User: What surface of the target does this nanobody cover?

Expert: It covers a patch of trehalose 6-phosphate phosphatase from Corynebacterium where a helix, strands and several loops meet. Mostly nonpolar side chains lie there beside polar groups that can form hydrogen bonds. The structures and binding outcomes discussed here are all computed predictions, not measurements.

User: Here is the target: MTDRIIDAAKSIKLLVVSDFDGTIAGFADDPTQVPINTRTMHALEELALLPNTFVAILSGRDLDNLTSLVELNAPIMLVGSHGAESSSSPVTLSDEQVTVLQRCTTALEAVAEDYPGAYVERKPFHRVFHVRRMDNPEERETALARAREVLSGEDVIVKGGKNIIELAMLDINKGTWIDAVREQLNCDCVVFAGDDVTDEDGFRALGDFDFGVKVGAGESAAHMHLEDDLEAVADMFTALYEARRDYK

And here is the starting nanobody, numbered sequentially along the chain rather than by an antibody scheme: QVQLVESGGGLVQAGGSLRLACIASGRTFSDYAMAWFRQAPGKEREFVAAILGEISFIYYGESVKGRFTISRDNAKNTVYLQMNRLKPEDTAVYFCAAVDISEFGGVEPEDFEFWGQGTQVTVSS

This is the structural model for those sequences.
Amino acid sequence: MTDRIIDAAKSIKLLVVSDFDGTIAGFADDPTQVPINTRTMHALEELALLPNTFVAILSGRDLDNLTSLVELNAPIMLVGSHGAESSSSPVTLSDEQVTVLQRCTTALEAVAEDYPGAYVERKPFHRVFHVRRMDNPEERETALARAREVLSGEDVIVKGGKNIIELAMLDINKGTWIDAVREQLNCDCVVFAGDDVTDEDGFRALGDFDFGVKVGAGESAAHMHLEDDLEAVADMFTALYEARRDYK
Amino acid sequence: QVQLVESGGGLVQAGGSLRLACIASGRTFSDYAMAWFRQAPGKEREFVAAILGEISFIYYGESVKGRFTISRDNAKNTVYLQMNRLKPEDTAVYFCAAVDISEFGGVEPEDFEFWGQGTQVTVSS
Repeated sequence: MTDRIIDAAKSIKLLVVSDFDGTIAGFADDPTQVPINTRTMHALEELALLPNTFVAILSGRDLDNLTSLVELNAPIMLVGSHGAESSSSPVTLSDEQVTVLQRCTTALEAVAEDYPGAYVERKPFHRVFHVRRMDNPEERETALARAREVLSGEDVIVKGGKNIIELAMLDINKGTWIDAVREQLNCDCVVFAGDDVTDEDGFRALGDFDFGVKVGAGESAAHMHLEDDLEAVADMFTALYEARRDYK
Repeated sequence: QVQLVESGGGLVQAGGSLRLACIASGRTFSDYAMAWFRQAPGKEREFVAAILGEISFIYYGESVKGRFTISRDNAKNTVYLQMNRLKPEDTAVYFCAAVDISEFGGVEPEDFEFWGQGTQVTVSS
């Protein structure tokens, strides 16, 4: 148990946030059948029942998908699409934004037709142009460049990643979600655990009195690393719960 | 600064349903955590359910979990309690309560600042 777990446990109002894939759940060939770590879910549910303690699962999955994978016995907020979808406050696109999204989708799908294996993934507020499965790997960077080119001039957010170009209709990410919720709840401390590059937005939103936990190796804005092991995550959240219960 | 008025109470047969409403006036409704409590004769106030404003953390007391549903309509400044499969032991005066979300920390009566006058619910066998 680190000093940061003890400090978080002593905070007056605590917000506990966890990514889902790679943090609570492992990976599976069937994306509808992911192995959820029951010790971690139990710890998060027990935390959510403690006074002055608020728990959320903050995922890149769309909210309907995330909701279908978990059965909750405690007041945990489910948040999808990197913060753009929540069980409590759905965000919608304007008619103009819907038109822009449709135009951009058509343009990206036209690019994908020229590159066998490339495809466009549709999410409520995002489109992701994928090149990893392209038949000709030598053309991946060309396909990404063309995808970025057809989006140029549109009033949308474009982010690059490994073998992808992501279009976002809203300037919402895990960090902005954390900032908004901590301010509204007036939380003294945020604990955030995640494993992926999109979790870095969340870690960068954390301050000196917060606790960011990166699952796995690599450079990160998180305060601490855990082994890439679902049981290490379970041990951490269990320790946090036990300390919080005793200090509450 | 916030005034709460409950409605929808009455007499209902066991197994029946009833929907309570609480209309809030005053400050911005969306800034409040809203809750229902109940008090049967000779007993202490019992937590029933709570819902936070724009952040929908929802809390239920163990005796009502699965039977009661709390919801809110911020446009109408109203919080609702849908009570299904009512039992005689649900007979009580039901109170609406509120506290600023930034001050919300638990589900005890002492955690809430504003209270309605209550509405009677009677469940006959």

How do they meet?

Expert: In CDR2, binder Ile55, Phe57 and Tyr59 rest on the target, while Ser56 hydrogen-bonds to target Ser88. In CDR3, the backbones of binder Ile101, Ser102 and Phe104 bond to target Lys13, and Gly105 pairs with the backbone of target Asn52.

User: What does I55L/E113D do?

Expert: Binder Ile55 lies against the target's helix at Val181, Gln184 and Leu185, while Glu113 has no lasting contact. Predicted binding is improved, and this variant becomes the current lead. Leu55 meets the same three residues, and Asp113 stays clear. Leucine branches farther from the backbone and may fit the helix better, but the two edits are not tested separately.

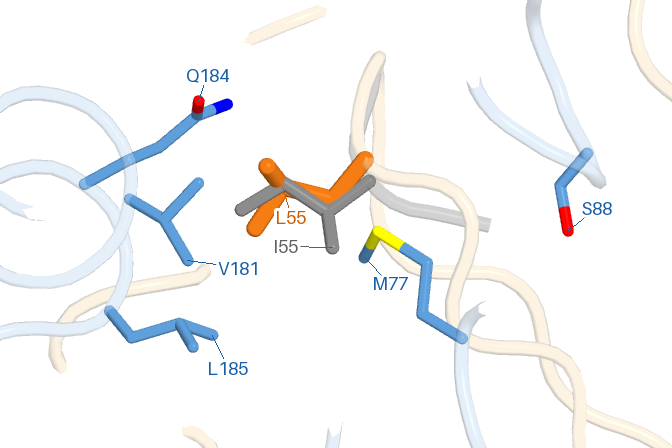
I55L is shown with target Met77, Ser88, Val181, Gln184 and Leu185, with the old side chain gray, the new one orange and target residues blue. In every panel, a dashed line is a polar contact in that particular model; the text goes by what most predictions agree on, which may be fewer bonds.

User: What about F57L?

Expert: The binder's Phe57 ring sits on target Phe54, Met77 and Leu185. The edit is predicted to boost binding and is carried forward. Leu57 settles on target Pro75 and Met77. Binder Glu54 and Leu55 gain backbone hydrogen bonds to target Ser88, and Ser56 bonds to the backbone of target Ser87, although Leu55 and Ile101 lose their packing on target Gln184. The smaller side chain probably lets CDR2 reseat toward the serine loop.

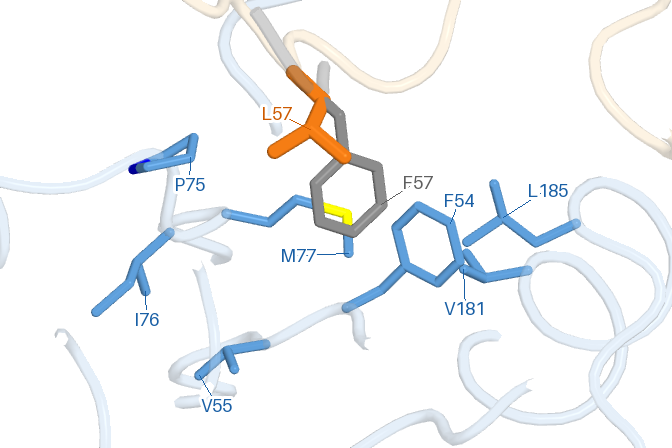
F57L is shown with target Phe54, Pro75, Ile76, Met77 and Leu185.

User: And E108D?

Expert: Binder Glu108, in CDR3, makes no consistent contact. Predicted binding is unchanged, so the current lead stands. Asp108 also stays off the target, and shortening an acid there presumably matters little.

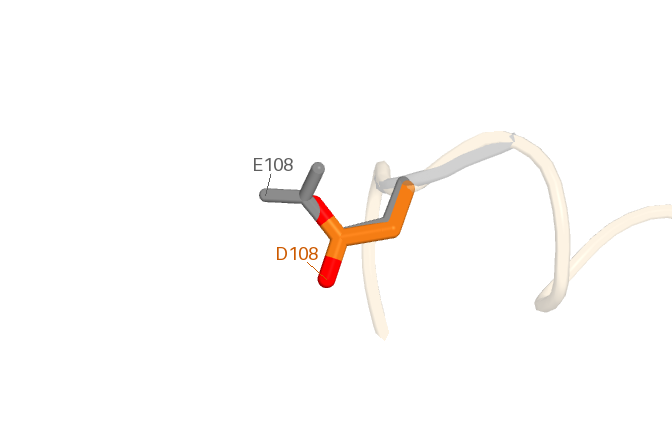
E108D is shown, with no target residue near enough to draw.

User: How does L55I/S56G/L57F fare?

Expert: Binder Leu55 touches target Val181 and Leu185 and bonds to Ser88. Ser56 forms a web of hydrogen bonds with target Ser87 and Ser88, and Leu57 covers Pro75 and Met77. Predicted binding is weaker, so the edits are dropped. Ile55 contacts target Gln184 and Leu185, Gly56 keeps only a backbone bond to Ser88, and Phe57 shifts onto Phe54, Val55 and Met77. Undoing both leucines may be the cost, though the lost hydroxyl could contribute.

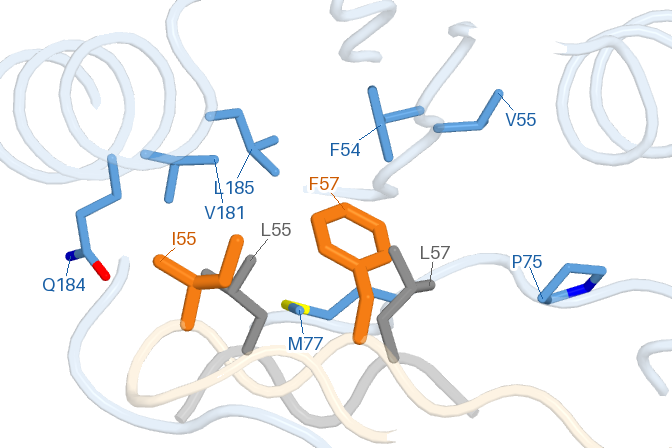
L57F and L55I are shown with target Phe54, Pro75, Met77, Val181, Gln184 and Leu185.

User: What happens with E54L/Y59I?

Expert: Binder Glu54 has a backbone bond to target Ser88, and Tyr59 leans on target Pro75. The pair is predicted to impair binding severely and is discarded. Leu54 only grazes target Ser89 and Gln184. Ile59 still reaches Pro75, but binder Ser56 loses several bonds to the serine loop. Leucine may suit this polar edge poorly, or isoleucine may be a poor substitute for a flat ring against proline.

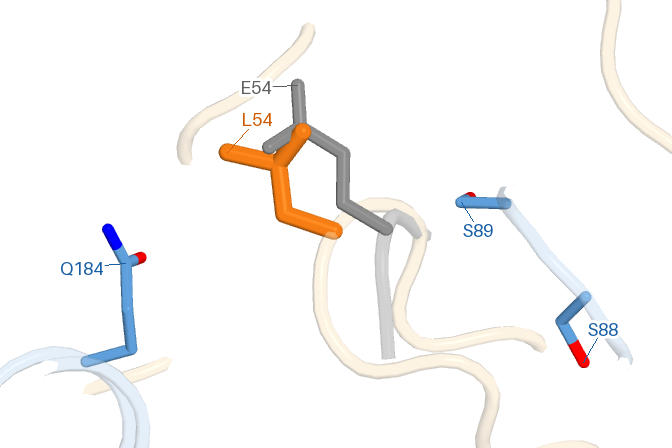
E54L is shown with target Ser88, Ser89 and Gln184.

User: And E54S by itself?

Expert: This replaces the same glutamate, with its backbone bond to target Ser88. Predicted binding is essentially unchanged, and the current lead keeps Glu54. Ser54 hydrogen-bonds to target Gln184, and binder Leu55 and Ile101 regain contact with that residue, while Leu55 loses its bond to Ser88. The gains and losses seem to cancel.

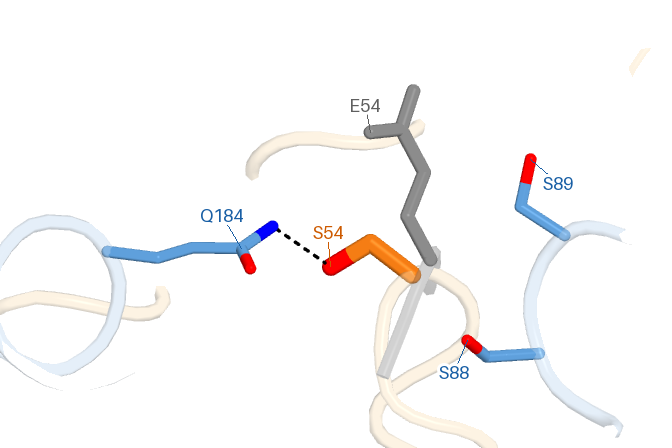
E54S is shown with target Ser88, Ser89 and Gln184.

User: What comes of L55I/S56T/G105H?

Expert: Binder Leu55 sits on the target's helix, Ser56 bonds to its serine loop, and Gly105 pairs with the backbone of its Asn52. Predicted binding is sharply reduced, and the variant is set aside. No reliable bound arrangement emerges, so contacts cannot explain the loss. Adjacent beta-branched residues might strain CDR2, or histidine might crowd a close backbone approach.

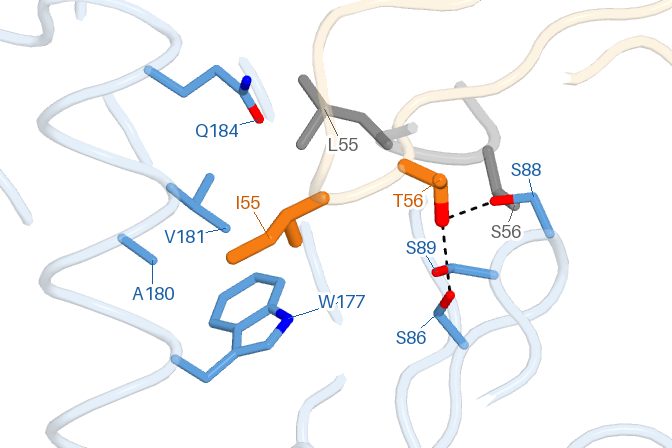
S56T and L55I are shown with target Ser86, Ser88, Ser89, Trp177, Val181 and Gln184.

User: What about L57A/S102T?

Expert: Binder Leu57 covers target Pro75 and Met77, and the Ser102 backbone bonds to target Lys13. Together the edits are predicted to diminish binding greatly, so neither is kept. The model cannot place this variant with confidence. Alanine may leave the nonpolar patch uncovered, and threonine's extra methyl may disturb CDR3, but either could be responsible.

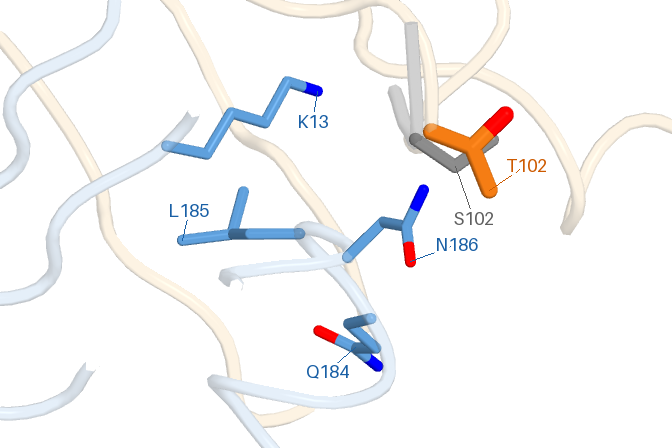
S102T is shown with target Lys13, Gln184, Leu185 and Asn186.

User: How about S56G/I58R/E108D?

Expert: Binder Ser56 holds its bonds to target Ser87 and Ser88, Ile58 just brushes target Pro75, and Glu108 is out of contact. Predicted binding is stronger, making this the current lead. Gly56 merely skims Ser87, Arg58 hardly reaches Pro75, and Asp108 touches nothing consistently, so these contacts do not explain the gain. Glycine might relax the loop, though it also appears in a weaker variant. Evidently the serine's hydrogen bonds are dispensable in this setting.

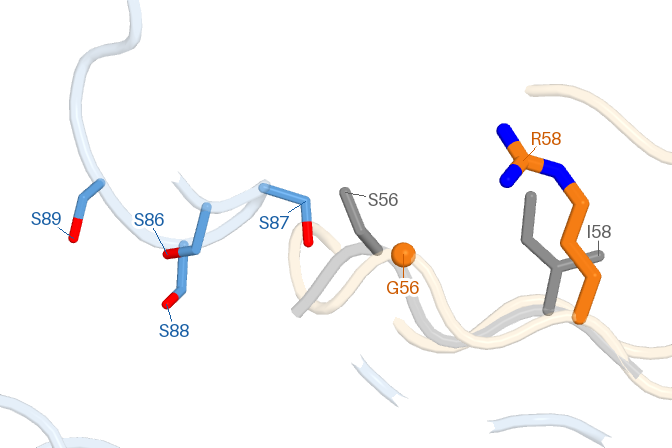
S56G and I58R are shown with target Ser86, Ser87, Ser88 and Ser89.

User: What does G53I/I101L/G106T do?

Expert: Neither binder glycine has a steady partner, and Ile101 now only lightly touches target Lys13, Gln184 and Leu185. Predicted binding stays about level, leaving the current lead in place. Leu101 nestles against Gln184 and Leu185, Ile53 grazes target Ser88, and Thr106 grazes target Pro51 and Asn52. The added contact may be too small to matter, or offset by another edit.

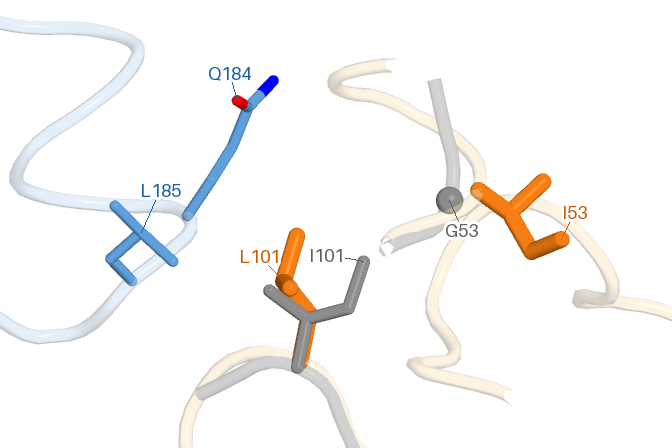
I101L and G53I are shown with target Gln184 and Leu185.

User: And F104V?

Expert: Binder Phe104 rests its ring on target Phe54 and bonds through its backbone to target Lys13. This single edit is predicted to impair binding heavily and is not retained. No trustworthy complex results. Valine is probably too short to replace the aromatic contact, which may also hold the CDR3 backbone against Lys13.

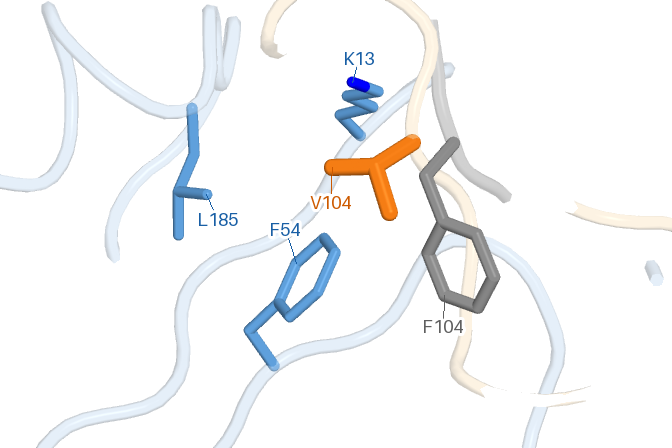
F104V is shown with target Lys13, Phe54 and Leu185.

User: What about L55I/G56S/L57F?

Expert: In the current lead, binder Leu55 contacts target Met77, Val181, Gln184 and Leu185, Gly56 skims Ser87, and Leu57 spans Pro75, Ile76 and Met77. Predicted binding is much weaker, so the lead stands. The variant has no dependable placement on the target. Losing both leucines plausibly hurts again. Yet these same three residues dock in the starting nanobody, so their effect seems to depend on the rest of the sequence.

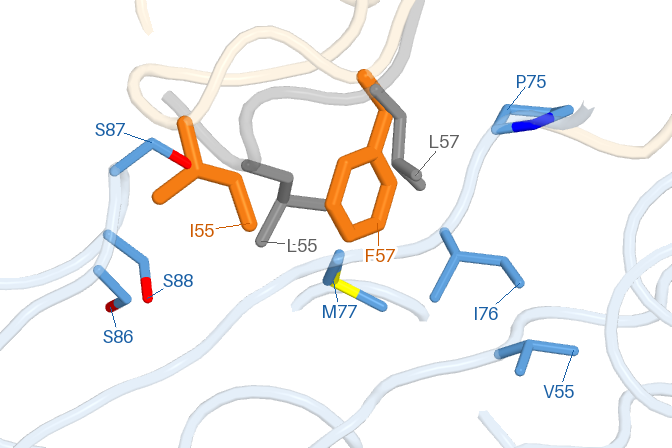
L55I and L57F are shown with the variant laid onto the earlier design's pose, near target Pro75, Ile76, Met77, Ser87 and Ser88.

User: How does D100P/I101L fare?

Expert: Binder Asp100 has no regular partner, and Ile101 brushes target Lys13, Gln184 and Leu185. Predicted binding shows no clear change, and the pair is not adopted. Pro100 stays off the target, while Leu101 makes a backbone bond to Lys13. The loop appears to tolerate proline's rigidity without benefiting.

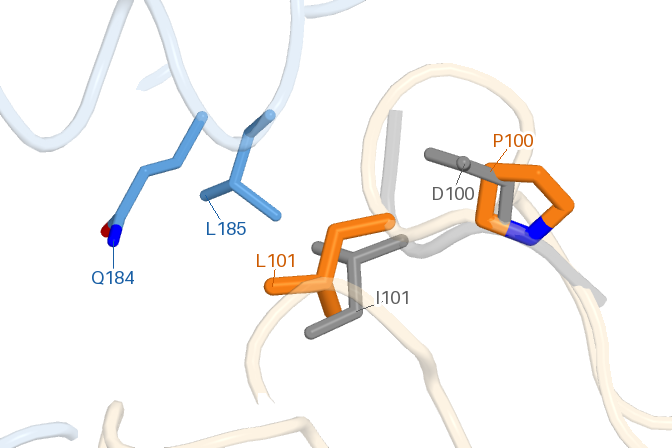
I101L and D100P are shown with target Gln184 and Leu185.

User: And G53I/E54S/I101L?

Expert: Binder Gly53 is out of contact, Glu54 now only skims target Ser88, and Ile101 sits loosely by target Lys13 and the helix. The combination is predicted to improve binding and becomes the current lead. Ser54 hydrogen-bonds to target Gln184, Leu101 lies against Gln184 and Leu185, and Ile53 has no lasting contact. Engaging Gln184 from both loops may help. Each edit has appeared in a neutral variant, however, so none earns the credit alone.

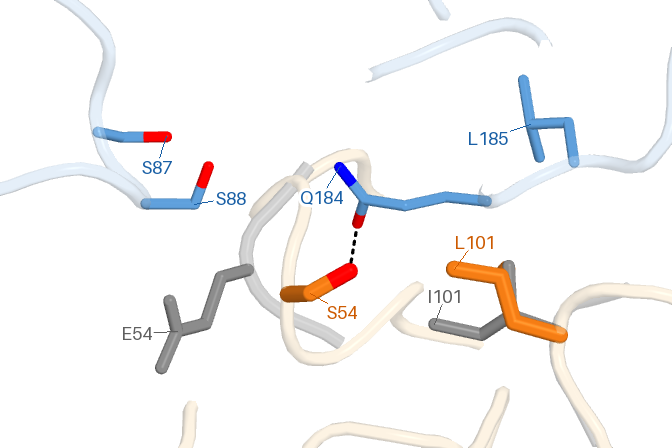
E54S and I101L are shown with target Ser87, Ser88, Gln184 and Leu185.

User: Which design is best overall?

Expert: That one, which carries G53I/E54S/I55L/S56G/F57L/I58R/I101L/E108D/E113D. Its interface is confidently modelled, and its predicted binding is far stronger than the starting nanobody's.

Its sequence is: QVQLVESGGGLVQAGGSLRLACIASGRTFSDYAMAWFRQAPGKEREFVAAILISLGLRYYGESVKGRFTISRDNAKNTVYLQMNRLKPEDTAVYFCAAVDLSEFGGVDPEDFDFWGQGTQVTVSS

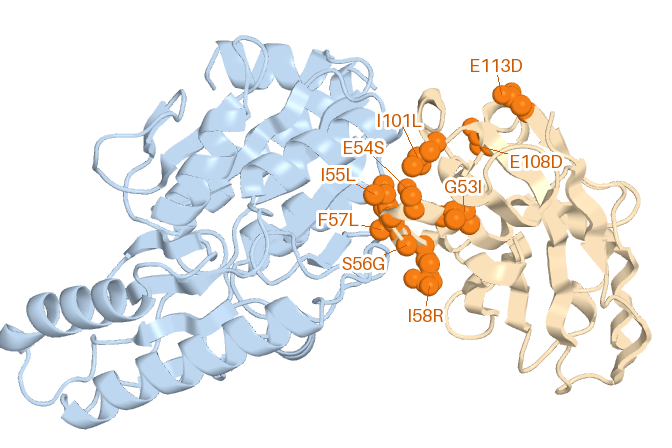
The whole final complex is shown with the target pale blue, the binder pale orange and side chains that differ from the start as orange spheres.

User: What does this target want from a binder?

Expert: The predictions favor nonpolar coverage bordered by hydrogen bonds. In CDR2, that means leucine at 55 against target Met77, Val181 and Leu185, and leucine at 57 against Pro75, Ile76 and Met77. Tyr59 stays on Pro75. In CDR3, they favor the Phe104 ring on target Phe54, with backbone bonds from binder Ser102 and Phe104 to Lys13, Ser102 to Gln184, and Gly105 to Asn52. Binder Ser54 and Leu101 suit the Gln184 side of the helix, at least in combination with Ile53.

The clearest things to avoid are valine at binder position 104 and phenylalanine in place of Leu57. Isoleucine at 55, threonine at 56 or 102, alanine at 57, histidine at 105, leucine at 54 and isoleucine at 59 also warrant caution, although their predicted losses come only from variants with several edits.